Designing a nanobody against ThiS

The surface this nanobody covers combines a strand near the target's N terminus, a hydrophobic patch running toward its C terminus, and a polar loop. The target is the thiamine biosynthesis protein ThiS from a Candidatus Bathyarchaeota archaeon.

Target sequence: MSKEERIQPVKIIIPKNEKSLRNLLKENNVLIQVKNGHRIVLMEGKSLTDLDQVIPLGKKIVVISFSVLGGG

Starting nanobody: QVQLQESGGGSVQAGGSLTLSCAASGYGDNTYIVGWFRQAPGKENEGVAAIVSRDNGTTYADSVKGRFTISRDNAKDTVYLRMNSLKPEDTAIYYCASIVLLPDGESVRTYWGQGTQVTVSS

Here is the predicted structure of the unmutated complex.
């Protein structure tokens, strides 16, 4: 049995130059939430967990929040 | 239609082990994430572990690293949380949740289970 919740937009980050995932997340004010497990980072549907990996120019990064609030 | 059903909760002694299961189906071809959250009395929900459908990539909260393992069995549409070296502070209601990335690539839909109680006695 499951409860369906509402549809929510994701945060999308597209880097303007090649940089580490750490710096990209820091520039977008989500690094802390990713480090503490409140947000998950995907690129092309694959999880990114290595903060030192380099993200190519123009690659779409999707940041997804786990909501802790009932109903939202 | 996504369906989530948790099982495997119960009471164990400190130092013991317990495995939670989440039967999670109905995703079609969508990329999805299945995760475990927990809420102890008087505390906020805490993300525990998550696994991504496309590559089985995992993430863990720092408080459970090295003790908990999340895994997925594609053939049975089931995600497991194996919990070892349990401590009284792991006592909580554990929720299976899934996040489905919609085909537009710009939004998600979230589904929550009912919760299963885990109690760790000292």
């Amino acid at each position: 049995m499951s409860k369906e919740e509402r549809i929510q937009p994701v945060k999308i980050i597209i880097p303007k130059n090649e940089k580490s995932l750490r710096n990209l997340l820091k520039e977008n004010n989500v690094l802390i939430q990713v480090k503490n497990g409140h947000r998950i980072v995907l690129m092309e549907g694959k999880s990114l967990t290595d903060l030192d990996q380099v993200i190519p120019l123009g690659k779409k990064i999707v940041v997804i929040s786990f909501s802790v609030l009932g109903g939202g | 239609q996504v369906q989530l059903q948790e099982s495997g909760g119960g009471s164990v002694q400190a130092g013991g082990s317990l495995t939670l299961s989440c039967a999670a189906s109905g995703y079609g071809d969508n990329t999805y994430i299945v995760g475990w959250f927990r809420q102890a009395p008087g505390k906020e929900n805490e993300g525990v572990a998550a696994i991504v459908s496309r590559d089985n990539g995992t993430t863990y909260a720092d408080s459970v690293k090295g003790r908990f393992t999340i895994s997925r069995d594609n053939a049975k549409d089931t995600v497991y949380l194996r919990m070892n070296s349990l401590k009284p502070e792991d006592t909580a209601i554990y929720y299976c949740a899934s996040i489905v990335l919609l085909p537009d690539g710009e939004s998600v839909r979230t589904y929550w289970g009912q919760g299963t109680q885990v109690t760790v006695s000292s």

Every structure and outcome here is a computational prediction, and nothing is measured experimentally. Residues are numbered sequentially along each chain, without an antibody numbering scheme. Each trial mutates the incumbent, the best nanobody so far, and CDR1 to CDR3 are its binding loops.

1. Problem: Threonine 110, in CDR3, grazes target Lys3 through Arg6. Explain what mutating threonine 110 to isoleucine does to binding. Solution: It leaves predicted binding about unchanged. The isoleucine only brushes target Arg6, and binder Trp112 loses its backbone hydrogen bond with target Lys3. The added hydrophobic surface apparently finds little to cover, and the starting design stays.

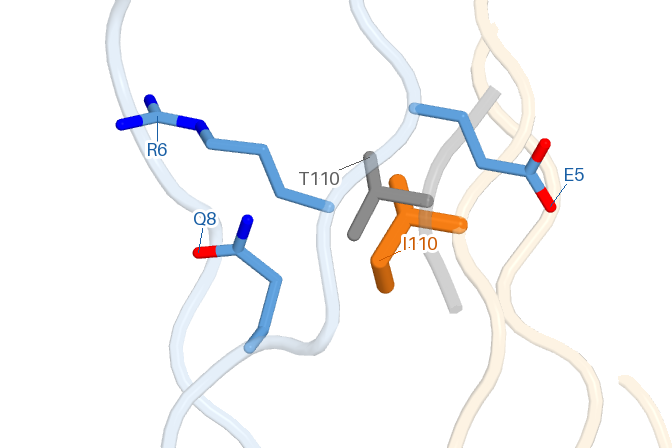
Threonine 110 to isoleucine near target Glu5, Arg6 and Gln8, with the old side chain gray, the new one orange and target residues blue. Here and below, any dashes link polar atoms that lie close in one sampled model; the text goes by what most predictions agree on, which may be fewer bonds.

2. Problem: In CDR3, isoleucine 99 rests on target Ile64 and Phe66, while threonine 110 skims the N-terminal segment. Evaluate isoleucine 99 to tyrosine together with threonine 110 to isoleucine. Solution: The pair probably outperforms the incumbent in the model, and both are kept. Tyr99 meets target Phe66, while Ile110 lies against target Gln8 and forms a backbone hydrogen bond with Arg6, although some contacts elsewhere lapse. Since Ile110 alone is neutral, the tyrosine likely matters, perhaps through aromatic contact or cooperation with Ile110.

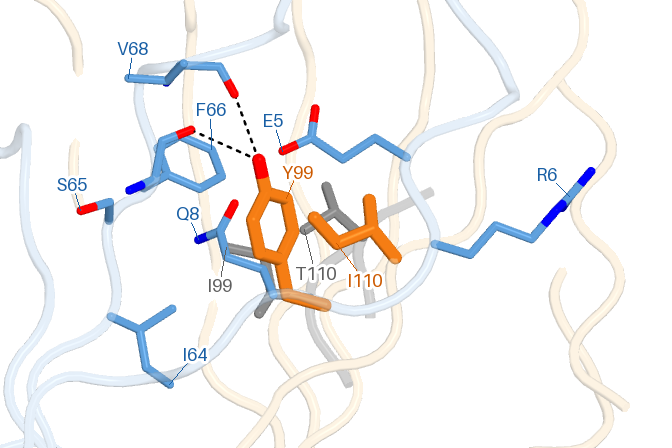
Isoleucine 99 to tyrosine and threonine 110 to isoleucine, with target Arg6, Gln8, Ile64 and Phe66.

3. Problem: Arginine 109, in CDR3, leans on target Ile7. Should arginine 109 to tryptophan go into affinity maturation? Solution: No; it seems to undermine predicted binding. The variant cannot be placed reliably on the target, so its contacts are unknown. A rigid, uncharged ring may suit this charged stretch less well than a flexible arginine.

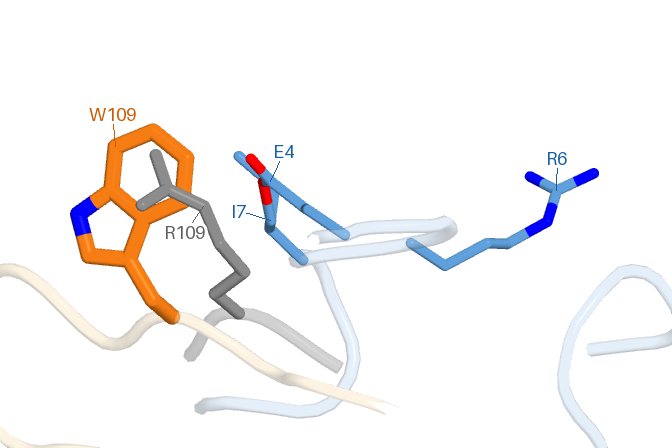
Arginine 109 to tryptophan, beside target Glu4, Arg6 and Ile7.

4. Problem: Aspartate 55, in CDR2, touches target Lys46 and hydrogen-bonds to both backbone and side chain of Ser47. Leucine 101, in CDR3, grazes target Val10 and Leu42. Is aspartate 55 to asparagine plus leucine 101 to asparagine worth making? Solution: Probably not; binding is predicted to fall sharply. No dependable binding mode emerges. One mutation removes a charge and the other a hydrophobic side chain, and this trial cannot separate their effects.

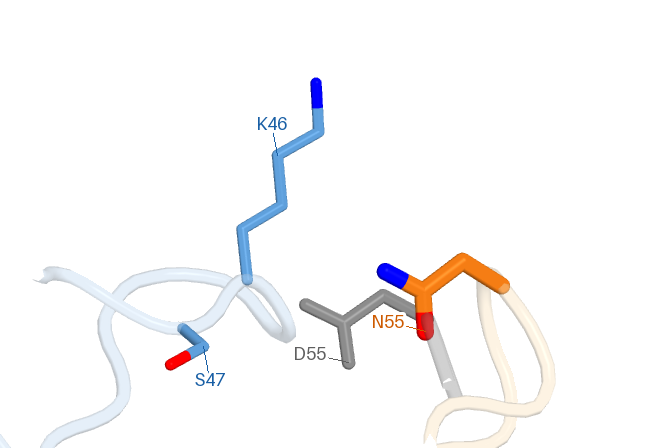
Aspartate 55 to asparagine, with target Lys46 and Ser47.

5. Problem: Alanine 50, in CDR2, and tyrosine 99 both contact target Phe66. The claim is that alanine 50 to leucine with tyrosine 99 to valine makes a better binder. Agree or disagree? Solution: Disagree; it is predicted to bind far worse, and its placement is uncertain. Leucine may crowd the phenylalanine, valine may fall short of it, or both.

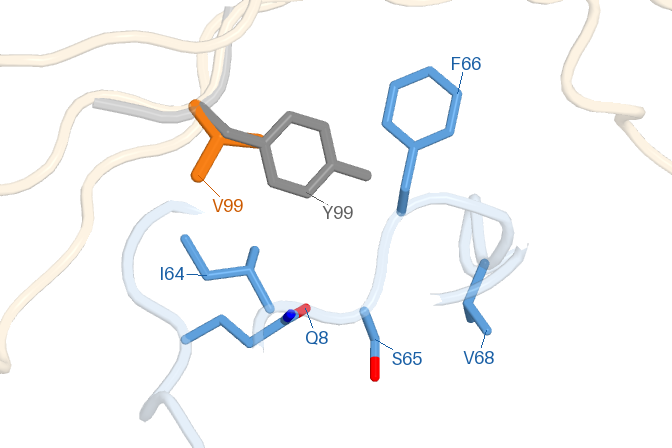
Tyrosine 99 to valine, overlaid on the earlier design's pose, near target Ile64, Ser65 and Phe66.

6. Problem: Threonine 59, in CDR2, lightly touches target Gly37 and Ile40, and arginine 109 lies against target Ile7. Explain what threonine 59 to serine with arginine 109 to tryptophan does. Solution: It greatly impairs predicted binding and yields no trustworthy complex. The tryptophan is already unfavorable alone, and the steeper drop hints that losing the threonine's methyl group adds a cost.

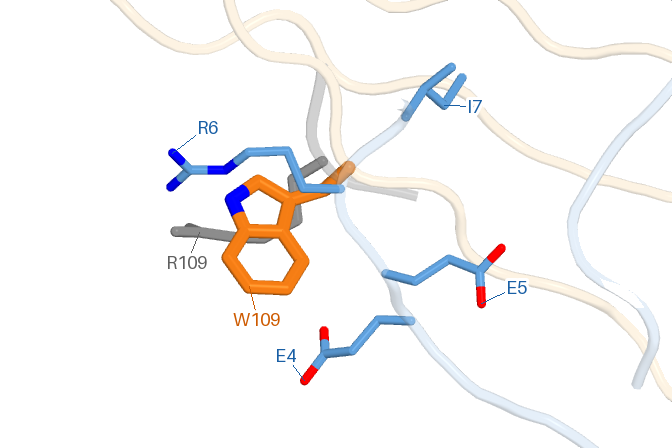
Arginine 109 to tryptophan, alongside target Glu4, Glu5, Arg6 and Ile7.

7. Problem: Aspartate 55 sits against target Lys46 and hydrogen-bonds to Ser47. Evaluate aspartate 55 to leucine. Solution: It probably underperforms the incumbent by a wide margin, with no settled position in the model. Leucine is similar in shape but its side chain cannot form hydrogen bonds, which this polar loop likely requires.

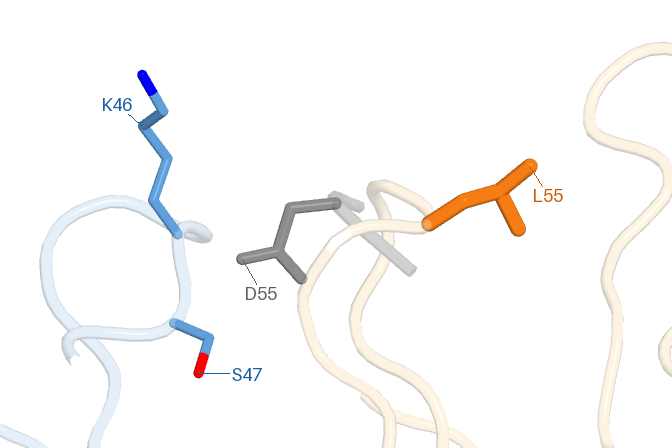
Aspartate 55 to leucine, next to target Lys46 and Ser47.

8. Problem: Valine 52, in CDR2, nestles against target Leu42 and Ser47. Should valine 52 to phenylalanine go forward? Solution: No; predicted binding appears to suffer badly. The docking becomes unreliable, plausibly because a space that fits valine has no room for a ring.

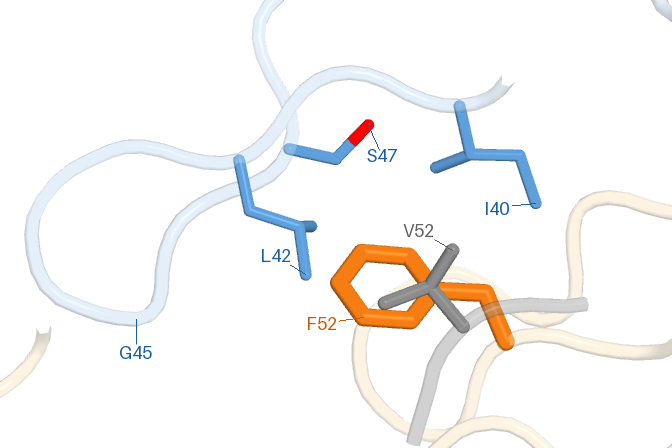
Valine 52 to phenylalanine, among target Ile40, Leu42, Gly45 and Ser47.

9. Problem: Serine 107, in CDR3, skims target Ile7 through Val10. Isoleucine 110 touches target Gln8 and bonds to the Arg6 backbone. Is serine 107 to threonine with isoleucine 110 to threonine worthwhile? Solution: Probably not; weaker binding is expected. Neither threonine holds a lasting target contact, and binder Ile33 leaves target Phe66, although binder Val108 gains target Val10. The pairing of CDR3 with the target strand may loosen, but neither mutation can be singled out.

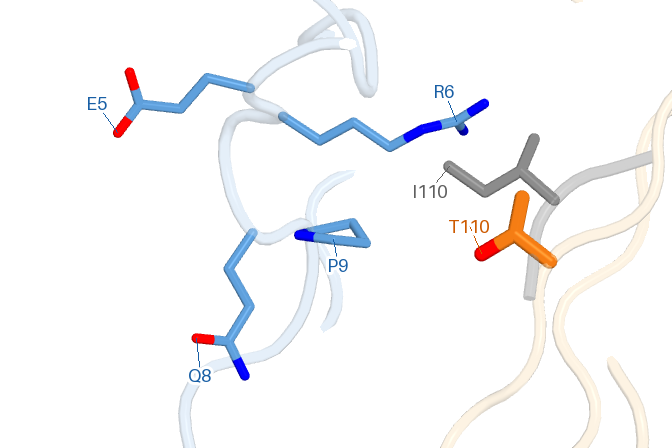
Isoleucine 110 to threonine, near target Glu5, Arg6, Gln8 and Pro9.

10. Problem: Isoleucine 33, in CDR1, covers target Ile40 and Phe66. The claim is that isoleucine 33 to proline improves the binder. Agree or disagree? Solution: Disagree; computed binding is much worse, and no clear arrangement is found. Proline offers less hydrophobic reach and lacks a backbone NH, so it may disturb both the contact and the nanobody's local fold.

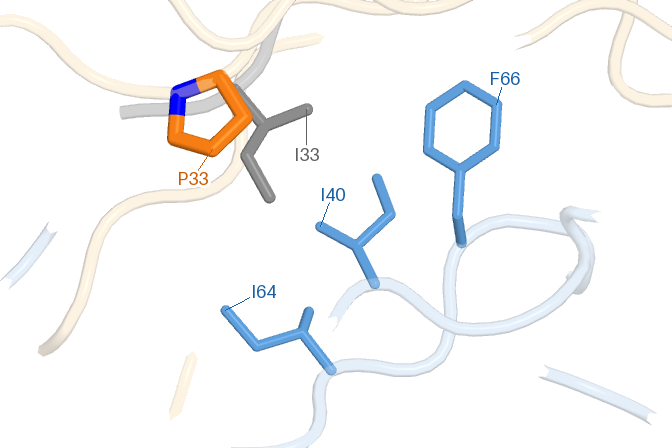
Isoleucine 33 to proline, superimposed on the earlier design's pose, with target Ile40, Ile64 and Phe66.

11. Problem: Valine 108, in CDR3, pairs its backbone with target Gln8 and contacts both that residue and Ile64. Explain what valine 108 to phenylalanine does. Solution: It impairs predicted binding and leaves the complex poorly defined. Valine is compact and favors strands, whereas a ring could push the paired backbones apart.

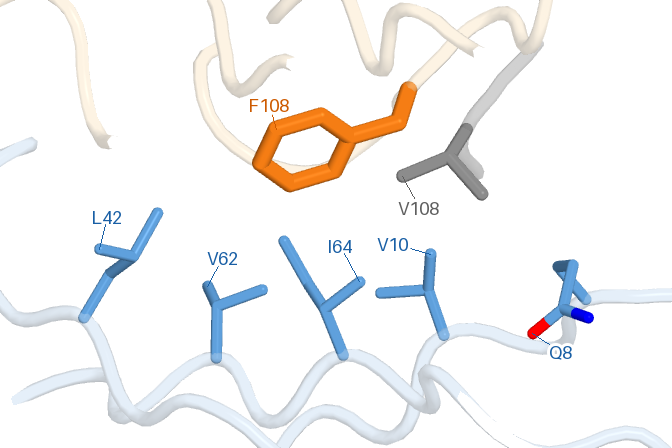
Valine 108 to phenylalanine, amid target Gln8, Val10, Leu42, Val62 and Ile64.

12. Problem: Valine 34, in CDR1, has no consistent contact with the target. Evaluate valine 34 to isoleucine. Solution: It probably matches the incumbent in the model and is not adopted. The isoleucine also stays off the target. Elsewhere, binder Val2, Leu102 and Trp112 gain contacts while Glu106 and Val108 lose some, and these shifts may cancel.

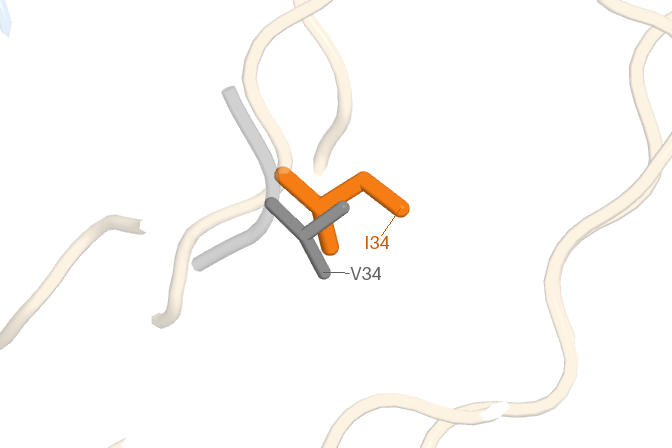
Valine 34 to isoleucine, with no target residue close enough to draw.

13. Problem: Valine 52 contacts target Leu42 and Ser47. Should valine 52 to tyrosine enter affinity maturation? Solution: No; it seems to weaken computed binding, and the model cannot seat the variant with confidence. The drop is smaller than with phenylalanine, but both results suggest that this spot is too tight for an aromatic side chain.

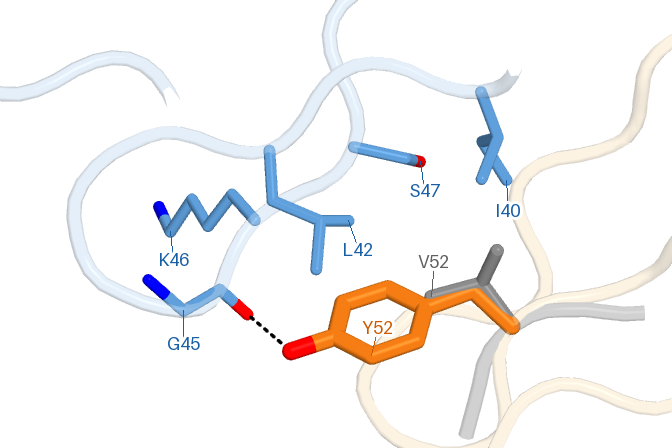
Valine 52 to tyrosine, with target Ile40, Leu42, Lys46 and Ser47.

14. Problem: Serine 107 makes only glancing contact with target Ile7 through Val10. Is serine 107 to valine worth trying? Solution: Probably not; a large fall in binding is predicted, with no reliable structure for the complex. Such light contacts do not explain the loss. Valine and the threonine of trial 9 both branch close to the backbone, which might be awkward here.

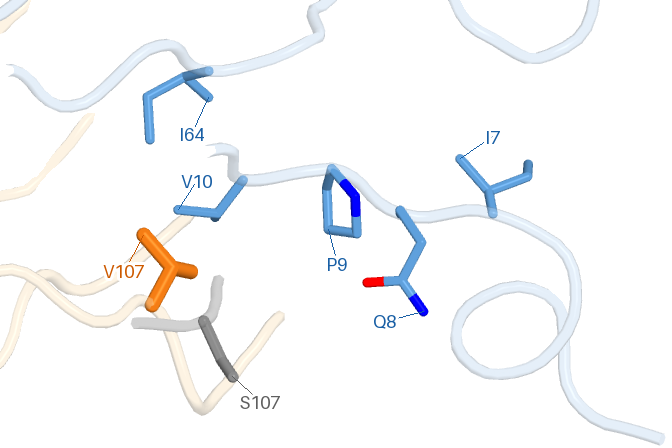
Serine 107 to valine, along target Ile7, Gln8, Pro9 and Val10.

15. Problem: Aspartate 55 touches target Lys46 and hydrogen-bonds to the backbone and side chain of Ser47. The claim is that aspartate 55 to asparagine, alone, makes a better binder. Agree or disagree? Solution: Agree; it is predicted to bind better and becomes the incumbent. Asn55 keeps contact with both residues and retains the backbone bond, though not the side-chain bond. Polarity therefore seems to matter more than charge, and a neutral amide may be easier to bury. This also points to Asn101 as the likely liability in trial 4.

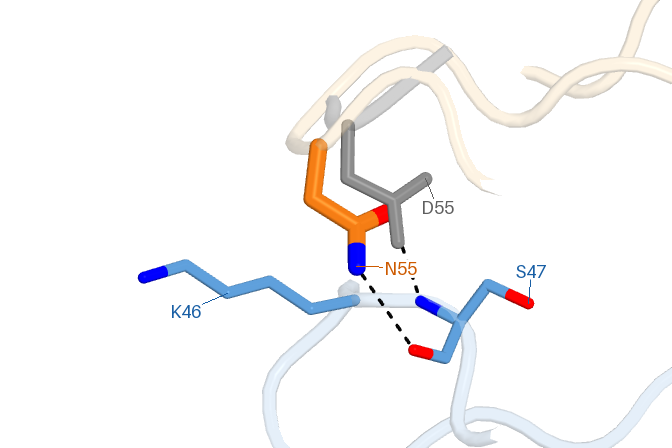
Aspartate 55 to asparagine, facing target Lys46 and Ser47.

16. Problem: Tyrosine 99 now lies against target Ile64 and Phe66. Explain what tyrosine 99 to leucine does. Solution: It severely impairs predicted binding, and no convincing binding mode remains. Leucine is hydrophobic, but probably cannot replace the ring's reach and flat face.

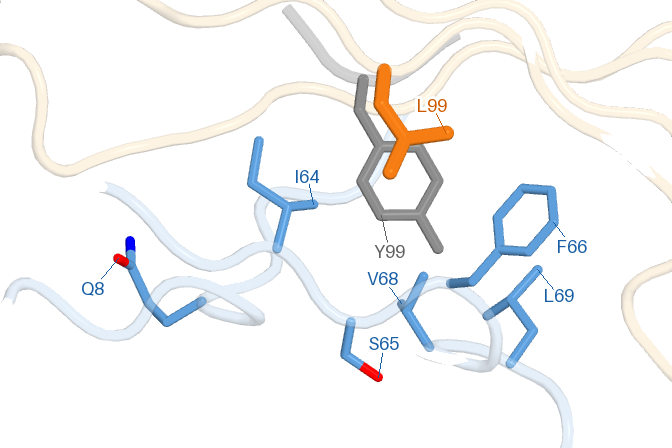
Tyrosine 99 to leucine, near target Ile64, Ser65, Phe66 and Val68.

17. Problem: Valine 34 still makes no lasting target contact. Evaluate valine 34 to isoleucine in the incumbent carrying Asn55. Solution: It probably outperforms the incumbent in the model and is retained. Ile34 remains off the target, while binder Gly105 gains a backbone hydrogen bond to target Lys60. An indirect effect through the nanobody's core is possible, but the contacts do not establish why trial 12 differs.

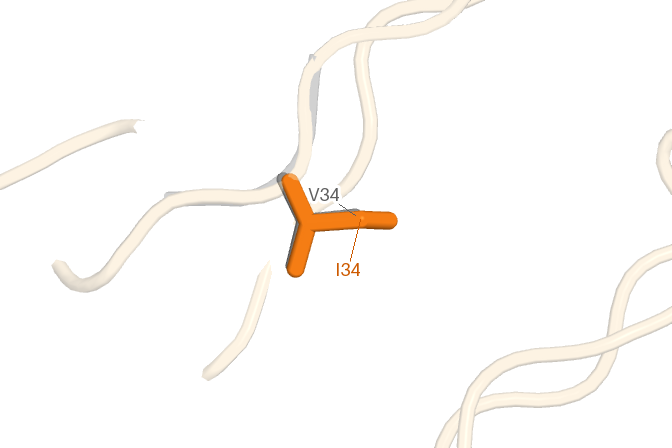
Valine 34 to isoleucine, with no target residue within drawing range.

18. Problem: Tyrosine 111, in CDR3, rests against target Glu5. Should tyrosine 111 to asparagine go forward? Solution: Yes; it seems to boost predicted binding and gives a new incumbent. Asn111 keeps the Glu5 contact, and binder Trp112 gains one with target Arg6. A smaller polar side chain may let this end of the loop settle against the charged segment.

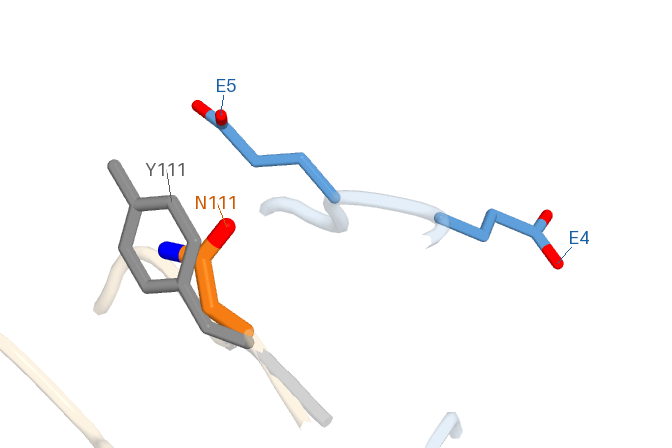
Tyrosine 111 to asparagine, beside target Glu4 and Glu5.

19. Problem: Tyrosine 99 still contacts target Ile64 and Phe66. With Ile34 and Asn111 in place, is tyrosine 99 to leucine worth making? Solution: Probably not; binding is predicted to decline. Leu99 merely grazes target Ile64 and Ser65 and misses Phe66. Binder Arg109 and Trp112 also lose target Ile7 and Arg6, respectively, suggesting that the ring helps position the rest of CDR3.

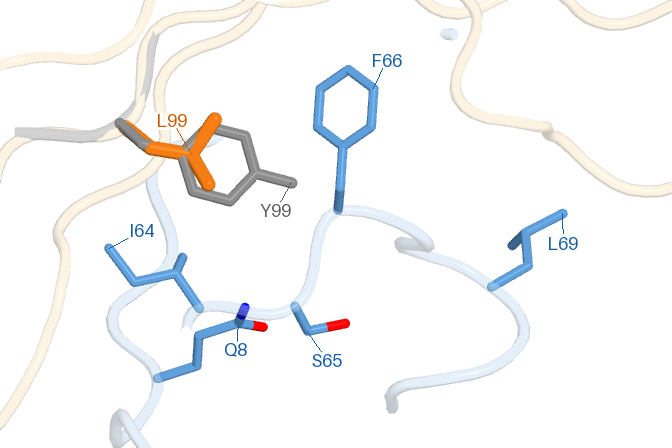
Tyrosine 99 to leucine, with target Gln8, Ile64, Ser65, Phe66 and Leu69.

The overall best design comes from trial 18 and carries Ile34, Asn55, Tyr99, Ile110 and Asn111. It is predicted to bind far better than the starting nanobody, through a confidently modelled interface.

Final nanobody: QVQLQESGGGSVQAGGSLTLSCAASGYGDNTYIIGWFRQAPGKENEGVAAIVSRNNGTTYADSVKGRFTISRDNAKDTVYLRMNSLKPEDTAIYYCASYVLLPDGESVRINWGQGTQVTVSS

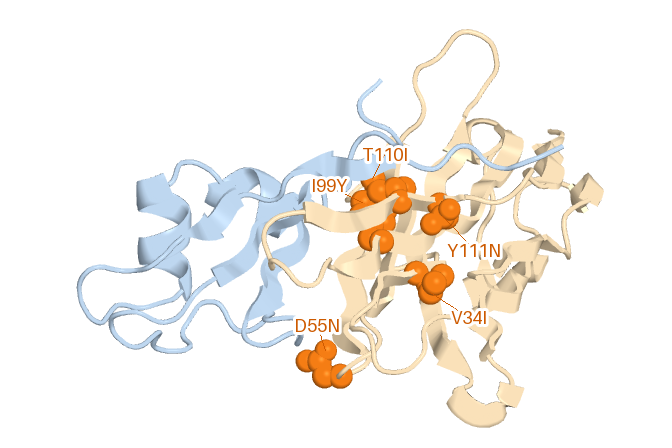
The whole final complex, with the target pale blue, the binder pale orange and side chains that differ from the start as orange spheres.

The predictions favor a binder that pairs backbones with the target's N-terminal strand: binder Glu106, Val108 and Ile110 meet target Val10, Gln8 and Arg6. They favor compact Val108 there, flexible Arg109 forming a salt bridge with target Glu5, and small, polar Asn111 beside it.

On the hydrophobic patch, they favor aromatic Tyr99 over target Ile64 and Phe66, supported by binder Phe37 and Ala50, with Ile33 on target Ile40 and small Val52 on target Leu42. At target Lys46 and Ser47, binder position 55 does best with a neutral side chain that can hydrogen-bond. Ile34 appears to help indirectly, depending on the background.

In the binder, the predictions argue against rings at 52, 108 and 109, proline at 33, leucine at 55 or 99, valine at 107 and probably asparagine at 101.